An isoleucine lies near the middle of the binding site on glutathione transferase lambda 2, a flowering-plant protein, in a nonpolar patch bordered by charged side chains. The binder is a helical miniprotein of 63 residues.

Target sequence: MQDPDKRQFAEELLSYTDSFNKGVITSFKADGMNDAGAAFDYIEMALSKFDDGPFFLGQFSLVDIAYAPFIERFQPFLLDVKKYDIKAGRPKLATWIEEMNKNEAYKQTSLDPEEYIATYKKRFLAQL

Starting binder: SKKFKKIFKKLKKKAKKYGVSLYEIYQEIRKFMKDSKDDKAEAFKLAKEIQDYFFDNFDDKKV

This is the structural model for those sequences.
Amino acid sequence: MQDPDKRQFAEELLSYTDSFNKGVITSFKADGMNDAGAAFDYIEMALSKFDDGPFFLGQFSLVDIAYAPFIERFQPFLLDVKKYDIKAGRPKLATWIEEMNKNEAYKQTSLDPEEYIATYKKRFLAQL
Amino acid sequence: SKKFKKIFKKLKKKAKKYGVSLYEIYQEIRKFMKDSKDDKAEAFKLAKEIQDYFFDNFDDKKV
């Protein structure tokens, strides 16, 4: 990574992962989607930062590796349980998801969406 | 692979001590990628398995 702006932004995004995770998980049990919406809006804006490709730093990087497992877990659960489509109103995120699903390295590790739904229903809805 | 098991054990140990940040986990994955000729598939596997371990073992109590 040679671009100092991309290097700095990568560190910011990697540092944000704890806040991203907390914001989305807080909404699992909440009446509204404010915290999750803010988290997804933030990464939607982050995906607009560079214009040389569809990934967080434009080109594929560690940042995409860091965020992909969160999106893989959250997308199917939120759609099924909260009827919340994380891609709605977020065209950069929608494109990013589409590009990640073409990535052979990522596809080798992906689980069935229904497994994530079942796991998180057990963990979070049983507590309601 | 032997490299994967060694790194996963190290990251799992850091995840057990986790009350600090996921940032440290990503720094170890960065080091792994440098050492493994930028092996993206193993990096994805490490990131996913460590984050799954974090969610499975700490999610209720840390969120």

Nothing here is measured: structures and binding outcomes alike are computational predictions. Each variant is compared with its parent, the best design so far, and is carried forward only where stated. Target residues are identified as such; all others belong to the binder.

## Variant 1

Q: How does K48E/D56E/V63L compare with the parent in affinity?

A: It is predicted to fall short. In the parent, Lys48 on helix 3 forms a salt bridge with target Glu72 and hydrogen-bonds to target Tyr116 and the Thr109 backbone, while Asp56 and Val63 only graze the surface. The variant cannot be placed reliably, plausibly because Glu48 would face a like charge.

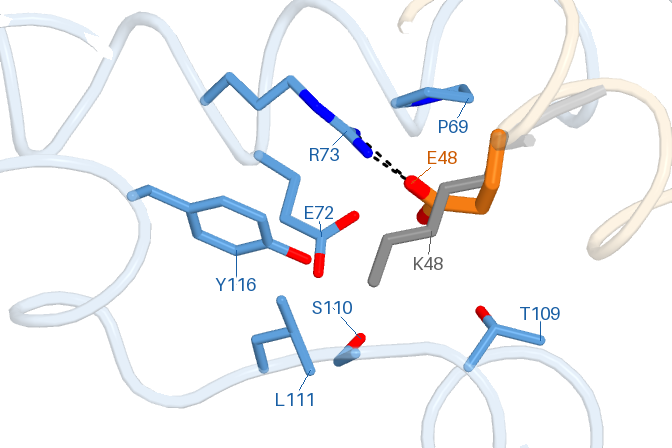
K48E near target Glu72, Thr109 and Tyr116, with the old side chain gray, the new one orange and target residues blue. The close-ups each come from a single predicted structure, whose polar contacts are dashed; only those that persist from model to model count as bonds in the text.

## Variant 2

Q: What affinity change is expected for I29F/V63I?

A: A decrease. On helix 2, Phe29 keeps isoleucine's contact with target Leu62 and adds target Ile65, while terminal Ile63 meets target Thr26. However, Met33 loses target Ile65 and Tyr26 loses target Leu14, so the ring may crowd its neighbours.

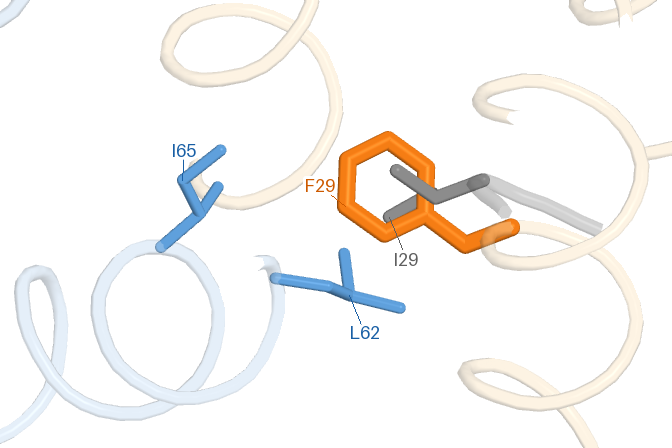
I29F beside target Leu62 and Ile65.

## Variant 3

Q: Is Y18L/F44E/D56E likely to harm binding?

A: Yes, the predicted harm is large, and no dependable pose emerges. Tyr18 and Asp56 make little or no target contact, but Phe44 sits among target Phe60, Ile65, Met100, Ala105 and Tyr106. Burying a carboxylate in that nonpolar pocket is probably the main cost.

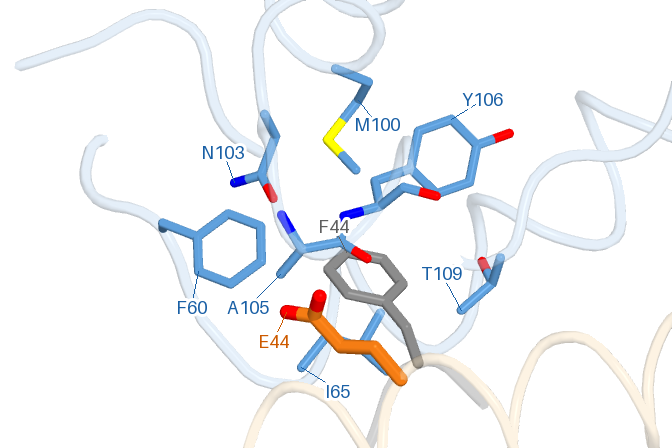
F44E laid onto the parent's pose, among target Phe60, Ile65, Met100 and Tyr106.

## Variant 4

Q: Is A47L/Q51N/V63A a stronger binder than the parent?

A: No, it is modelled as weaker. Leu47 reaches target Ile65 and Ala66, where alanine made little contact, but Met33 and Ala43 lose target Ile65. The shorter Asn51 lacks glutamine's hydrogen bond to the target Ala66 backbone, and position 63 stays marginal. Either crowding or lost reach could be responsible.

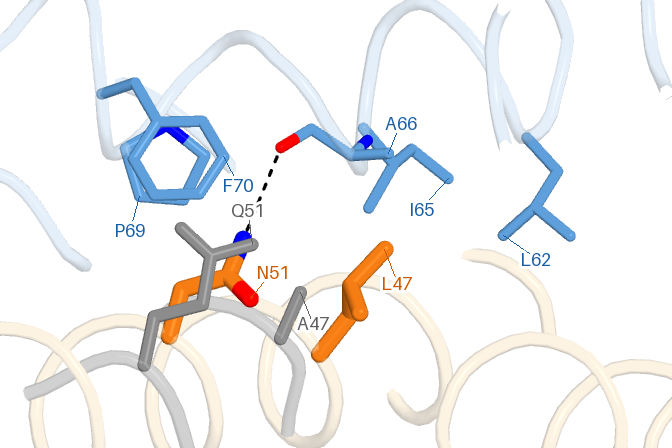
Q51N/A47L near target Ile65, Ala66, Pro69 and Phe70.

## Variant 5

Q: Is A43Y/A47I a poorer binder than the parent?

A: Yes, poorer by prediction. Ile47 now rests against target Ile65, but Tyr43 only brushes that residue, which Ala43 packed against, and Met33 loses it. This stretch of helix 3 seems to have little spare room.

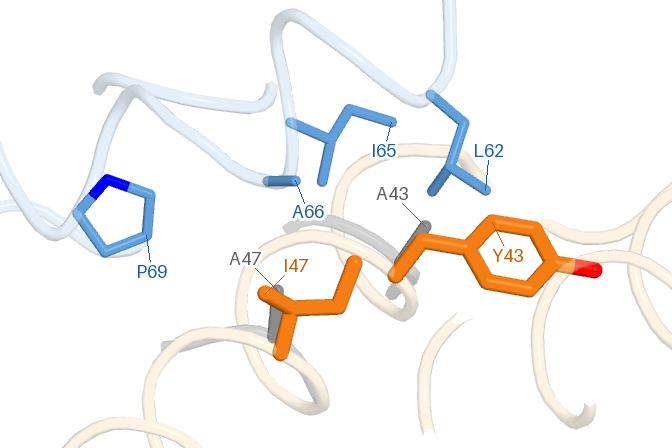
A47I/A43Y near target Leu62, Ile65 and Ala66.

## Variant 6

Q: Does Q27I/K48V make the association less stable?

A: Yes, computed stability falls, and the binder's placement becomes uncertain. Gln27 only skims target Glu11 and Leu14, so suspicion falls on Val48, which cannot supply lysine's salt bridge or side-chain hydrogen bonds.

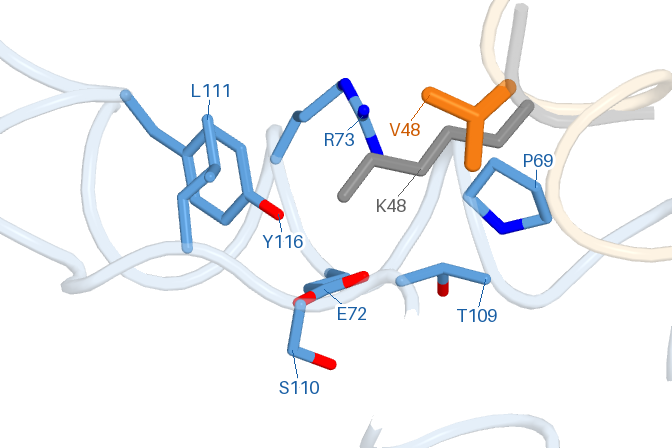
K48V near target Glu72, Thr109 and Tyr116.

## Variant 7

Q: How does the affinity of K40R/A47N compare with the parent's?

A: The predictions match closely. Arg40 lies against target Phe60 as lysine does, and Asn47 adds a hydrogen bond to the target Ile65 backbone. Losses elsewhere, including the backbone hydrogen bond between Leu22 and target Asp18, may cancel that gain.

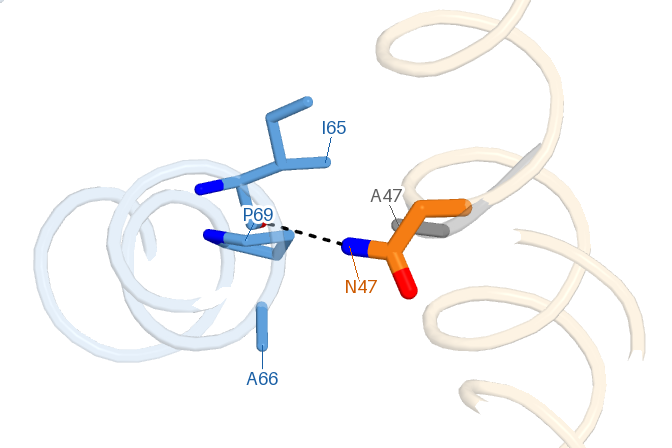
A47N beside target Ile65, Ala66 and Pro69.

## Variant 8

Q: What is the expected affinity change for L22H/M33F/Q51F?

A: None to speak of. His22 trades some of leucine's packing for an added hydrogen bond to target Asp18. Phe33 leaves target Ile65, while Phe51 moves onto it and gives up the hydrogen bond to target Ala66. The binder shifts, apparently into an equivalent fit.

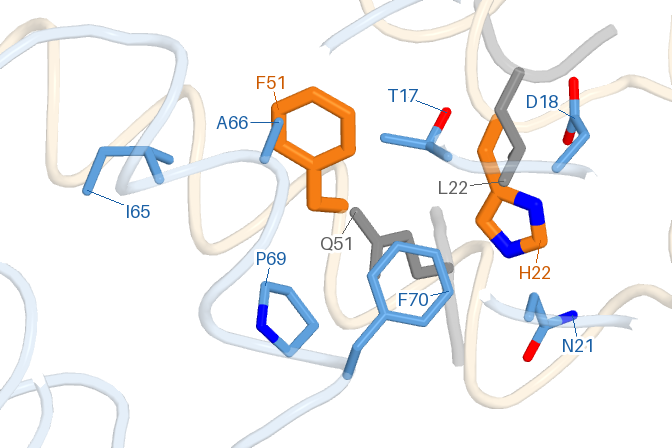
L22H/Q51F with target Asp18, Asn21, Ile65 and Phe70.

## Variant 9

Q: Is L22K/I29K likely to be harmful to binding?

A: Yes, it is predicted to be very harmful, with no trustworthy pose. Leu22 normally covers target Thr17, Asp18 and Phe70, and Ile29 covers target Leu62. Partly burying lysines probably costs more than the nearby aspartate can repay.

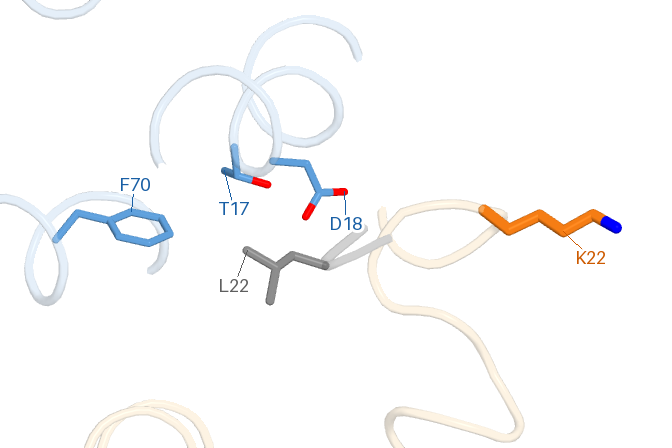
L22K laid onto the parent's pose, near target Thr17, Asp18 and Phe70.

## Variant 10

Q: Does F44W/K48T/D60E bind more strongly than the parent?

A: No, predicted binding is far weaker, and the arrangement is unresolved. Tryptophan may overfill the pocket that holds Phe44, and threonine cannot replace the salt bridge from Lys48 to target Glu72. Asp60 has no lasting contact to lose.

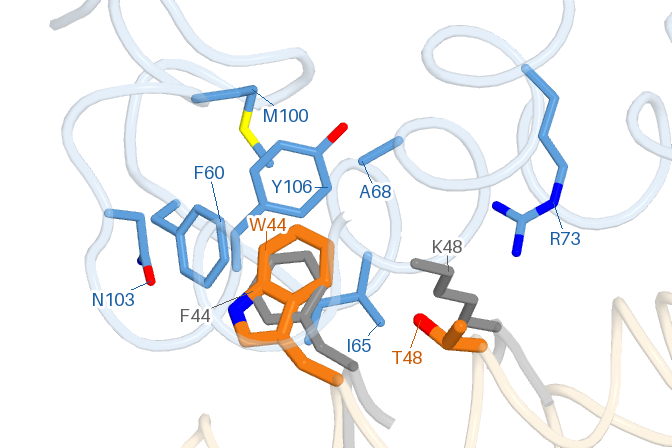
F44W/K48T with target Phe60, Ile65, Arg73 and Tyr106.

## Variant 11

Q: Is Y23F/K40E a poorer binder than the parent?

A: Yes, it is computed to be poorer. Phe23 still lies on target Leu14 and Ser15 but lacks the hydroxyl that bonds to target Glu11. Glu40 loses most of lysine's contact with target Phe60. Either loss could matter.

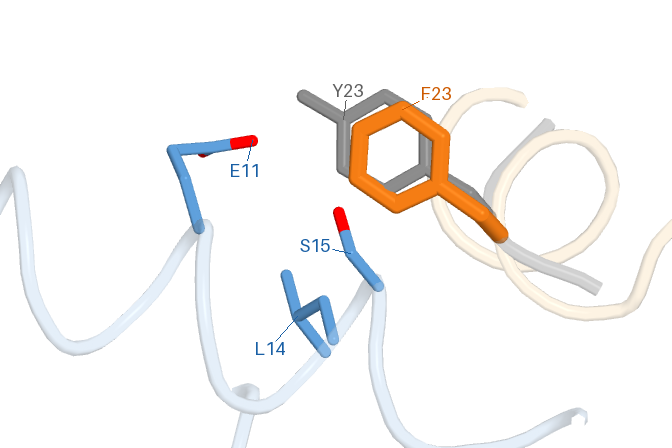
Y23F beside target Glu11, Leu14 and Ser15.

## Variant 12

Q: Does K45R/D52I destabilize the association?

A: No, the modelled association is more stable, and this variant becomes the parent. Arg45 settles against target Thr109, which lysine hardly reaches. Ile52 gives up aspartate's salt bridge with target Arg73, and Lys48 loses its bond to target Tyr116. Exposed salt bridges often contribute little, so better packing may outweigh these losses, though neither replacement is tested alone.

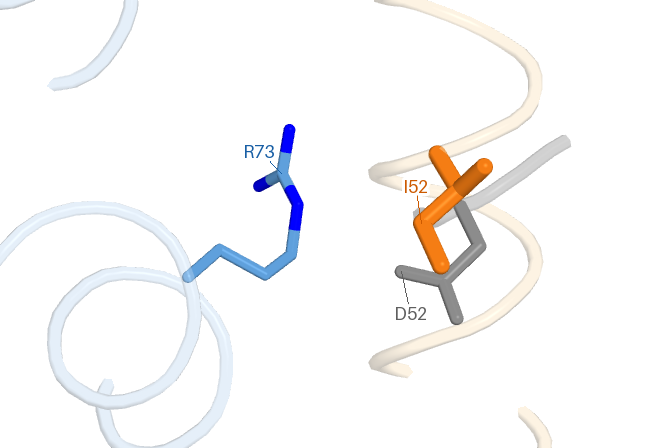
D52I beside target Arg73.

## Variant 13

Q: How does Q27T/D60E compare with the parent in affinity?

A: It falls short in the prediction. In this parent, Gln27 hydrogen-bonds to target Glu11, and Asp60 in the terminal loop pairs with target Arg123. Both contacts vanish, suggesting that length matters even when polarity or charge is kept.

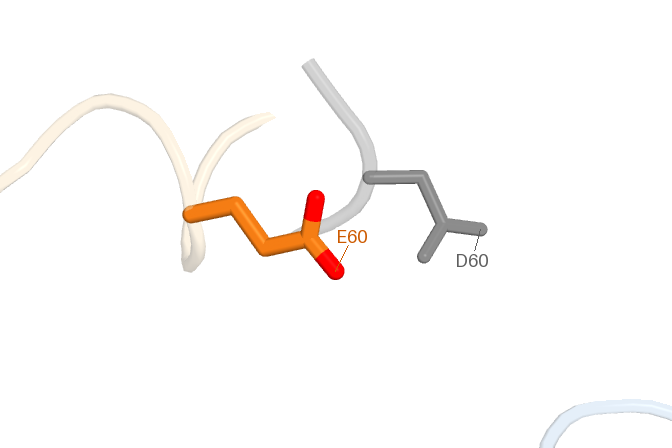
D60E with the parent laid onto the variant's pose and no target residue close enough to draw.

## Variant 14

Q: What affinity change is expected for L22F/D56L/F58P?

A: An increase, so these replacements carry forward. Phe22 keeps leucine's contacts and adds target Asn21. Leu56 surrenders a salt bridge with target Arg123, and position 58 has no steady contact either way. Elsewhere, Phe55 gains target Phe28 and Lys61 pairs with target Asp18. The broader ring may help, as may a loop reshaped by proline.

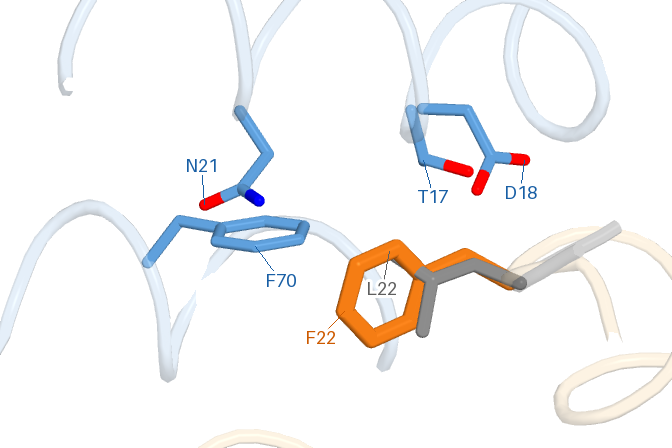
L22F against target Thr17, Asp18, Asn21 and Phe70.

## Variant 15

Q: Is F8L/D60Y likely to harm binding?

A: Yes, severely, according to the prediction. Neither position holds the target before or after, so direct contacts do not explain it. Gln51, Phe55 and Lys61 all lose interactions, hinting at a disturbance spreading from helix 1 or the terminal loop.

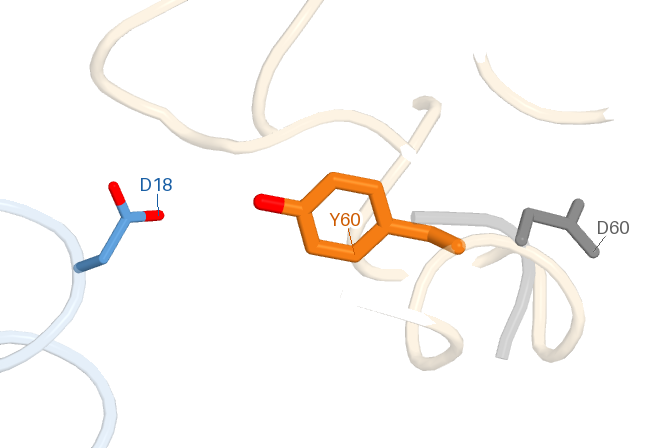
D60Y with target Asp18.

## Variant 16

Q: Is K6R/M33R/S36N a stronger binder than the parent?

A: No, it is expected to be weaker. Positions 6 and 36 stay off the interface, and Arg33 touches target Ile65 as methionine does. No lost contact explains the result, though charge beside that nonpolar residue may be costly.

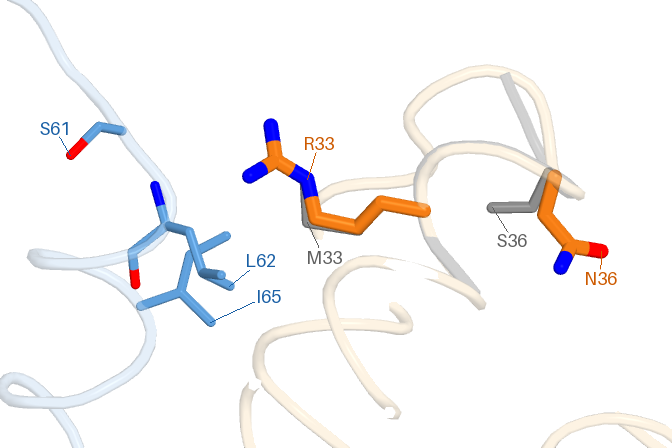
M33R/S36N near target Ser61, Leu62 and Ile65.

## Variant 17

Q: Is A41V/D59E a poorer binder than the parent?

A: No, it is predicted to be equivalent. Early in helix 3, Val41 keeps alanine's contact with target Ala105 but loses target Gln108. Loop position 59 has no persistent contact with either side chain.

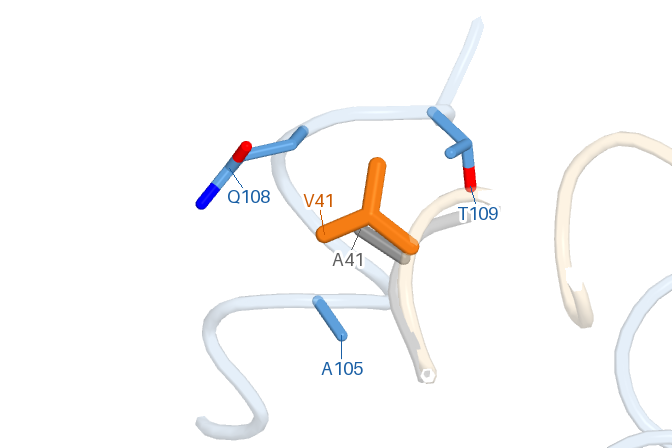
A41V near target Ala105, Gln108 and Thr109.

## Variant 18

Q: Does K31E/A41V make the association less stable?

A: No, computed stability rises, and both replacements are kept. Val41 again holds only target Ala105, and position 31 stays off the interface. Leu56 gains target Thr119 and Lys122, while Lys48 loses a hydrogen bond to target Thr109. Since A41V brings no gain alongside D59E, Glu31 may help indirectly, perhaps by easing repulsion within this lysine-rich binder, but its effect is not isolated.

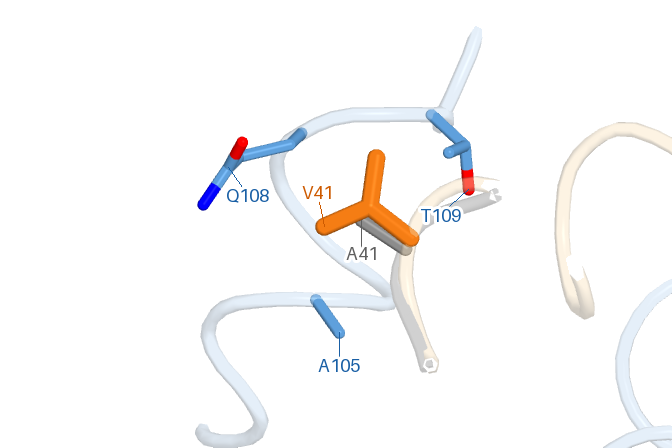
A41V beside target Ala105, Gln108 and Thr109.

## What the target wants

The best design is variant 18, which carries L22F/K31E/A41V/K45R/D52I/D56L/F58P and is predicted to bind far better than the start.

Final binder: SKKFKKIFKKLKKKAKKYGVSFYEIYQEIREFMKDSKDDKVEAFRLAKEIQIYFFLNPDDKKV

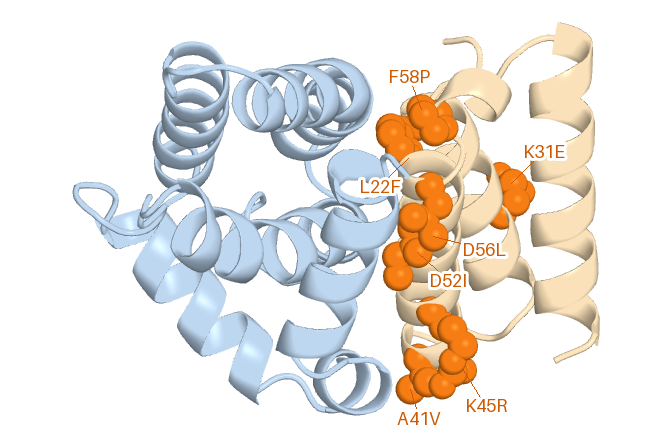
The final complex, with the target pale blue, the binder pale orange and side chains that differ from the start as orange spheres.

On helix 3, the predictions favor phenylalanine at 44 for the pocket beside target Ile65, lysine at 48 for target Glu72, and glutamine over asparagine at 51 to reach the target backbone. Arg45 and Phe55 extend the packing. On helix 2, they favor a large nonpolar residue at 22, with Tyr26 against target Leu14, Met33 against target Ile65, and Tyr23 and Arg30 engaging target Glu11.

They disfavor charge at 22, 29, 33 or 44, extra nonpolar bulk at 29, 43, 44 or 47, and replacing Lys48 or Asp60. Because every variant combines replacements, these preferences remain inferences.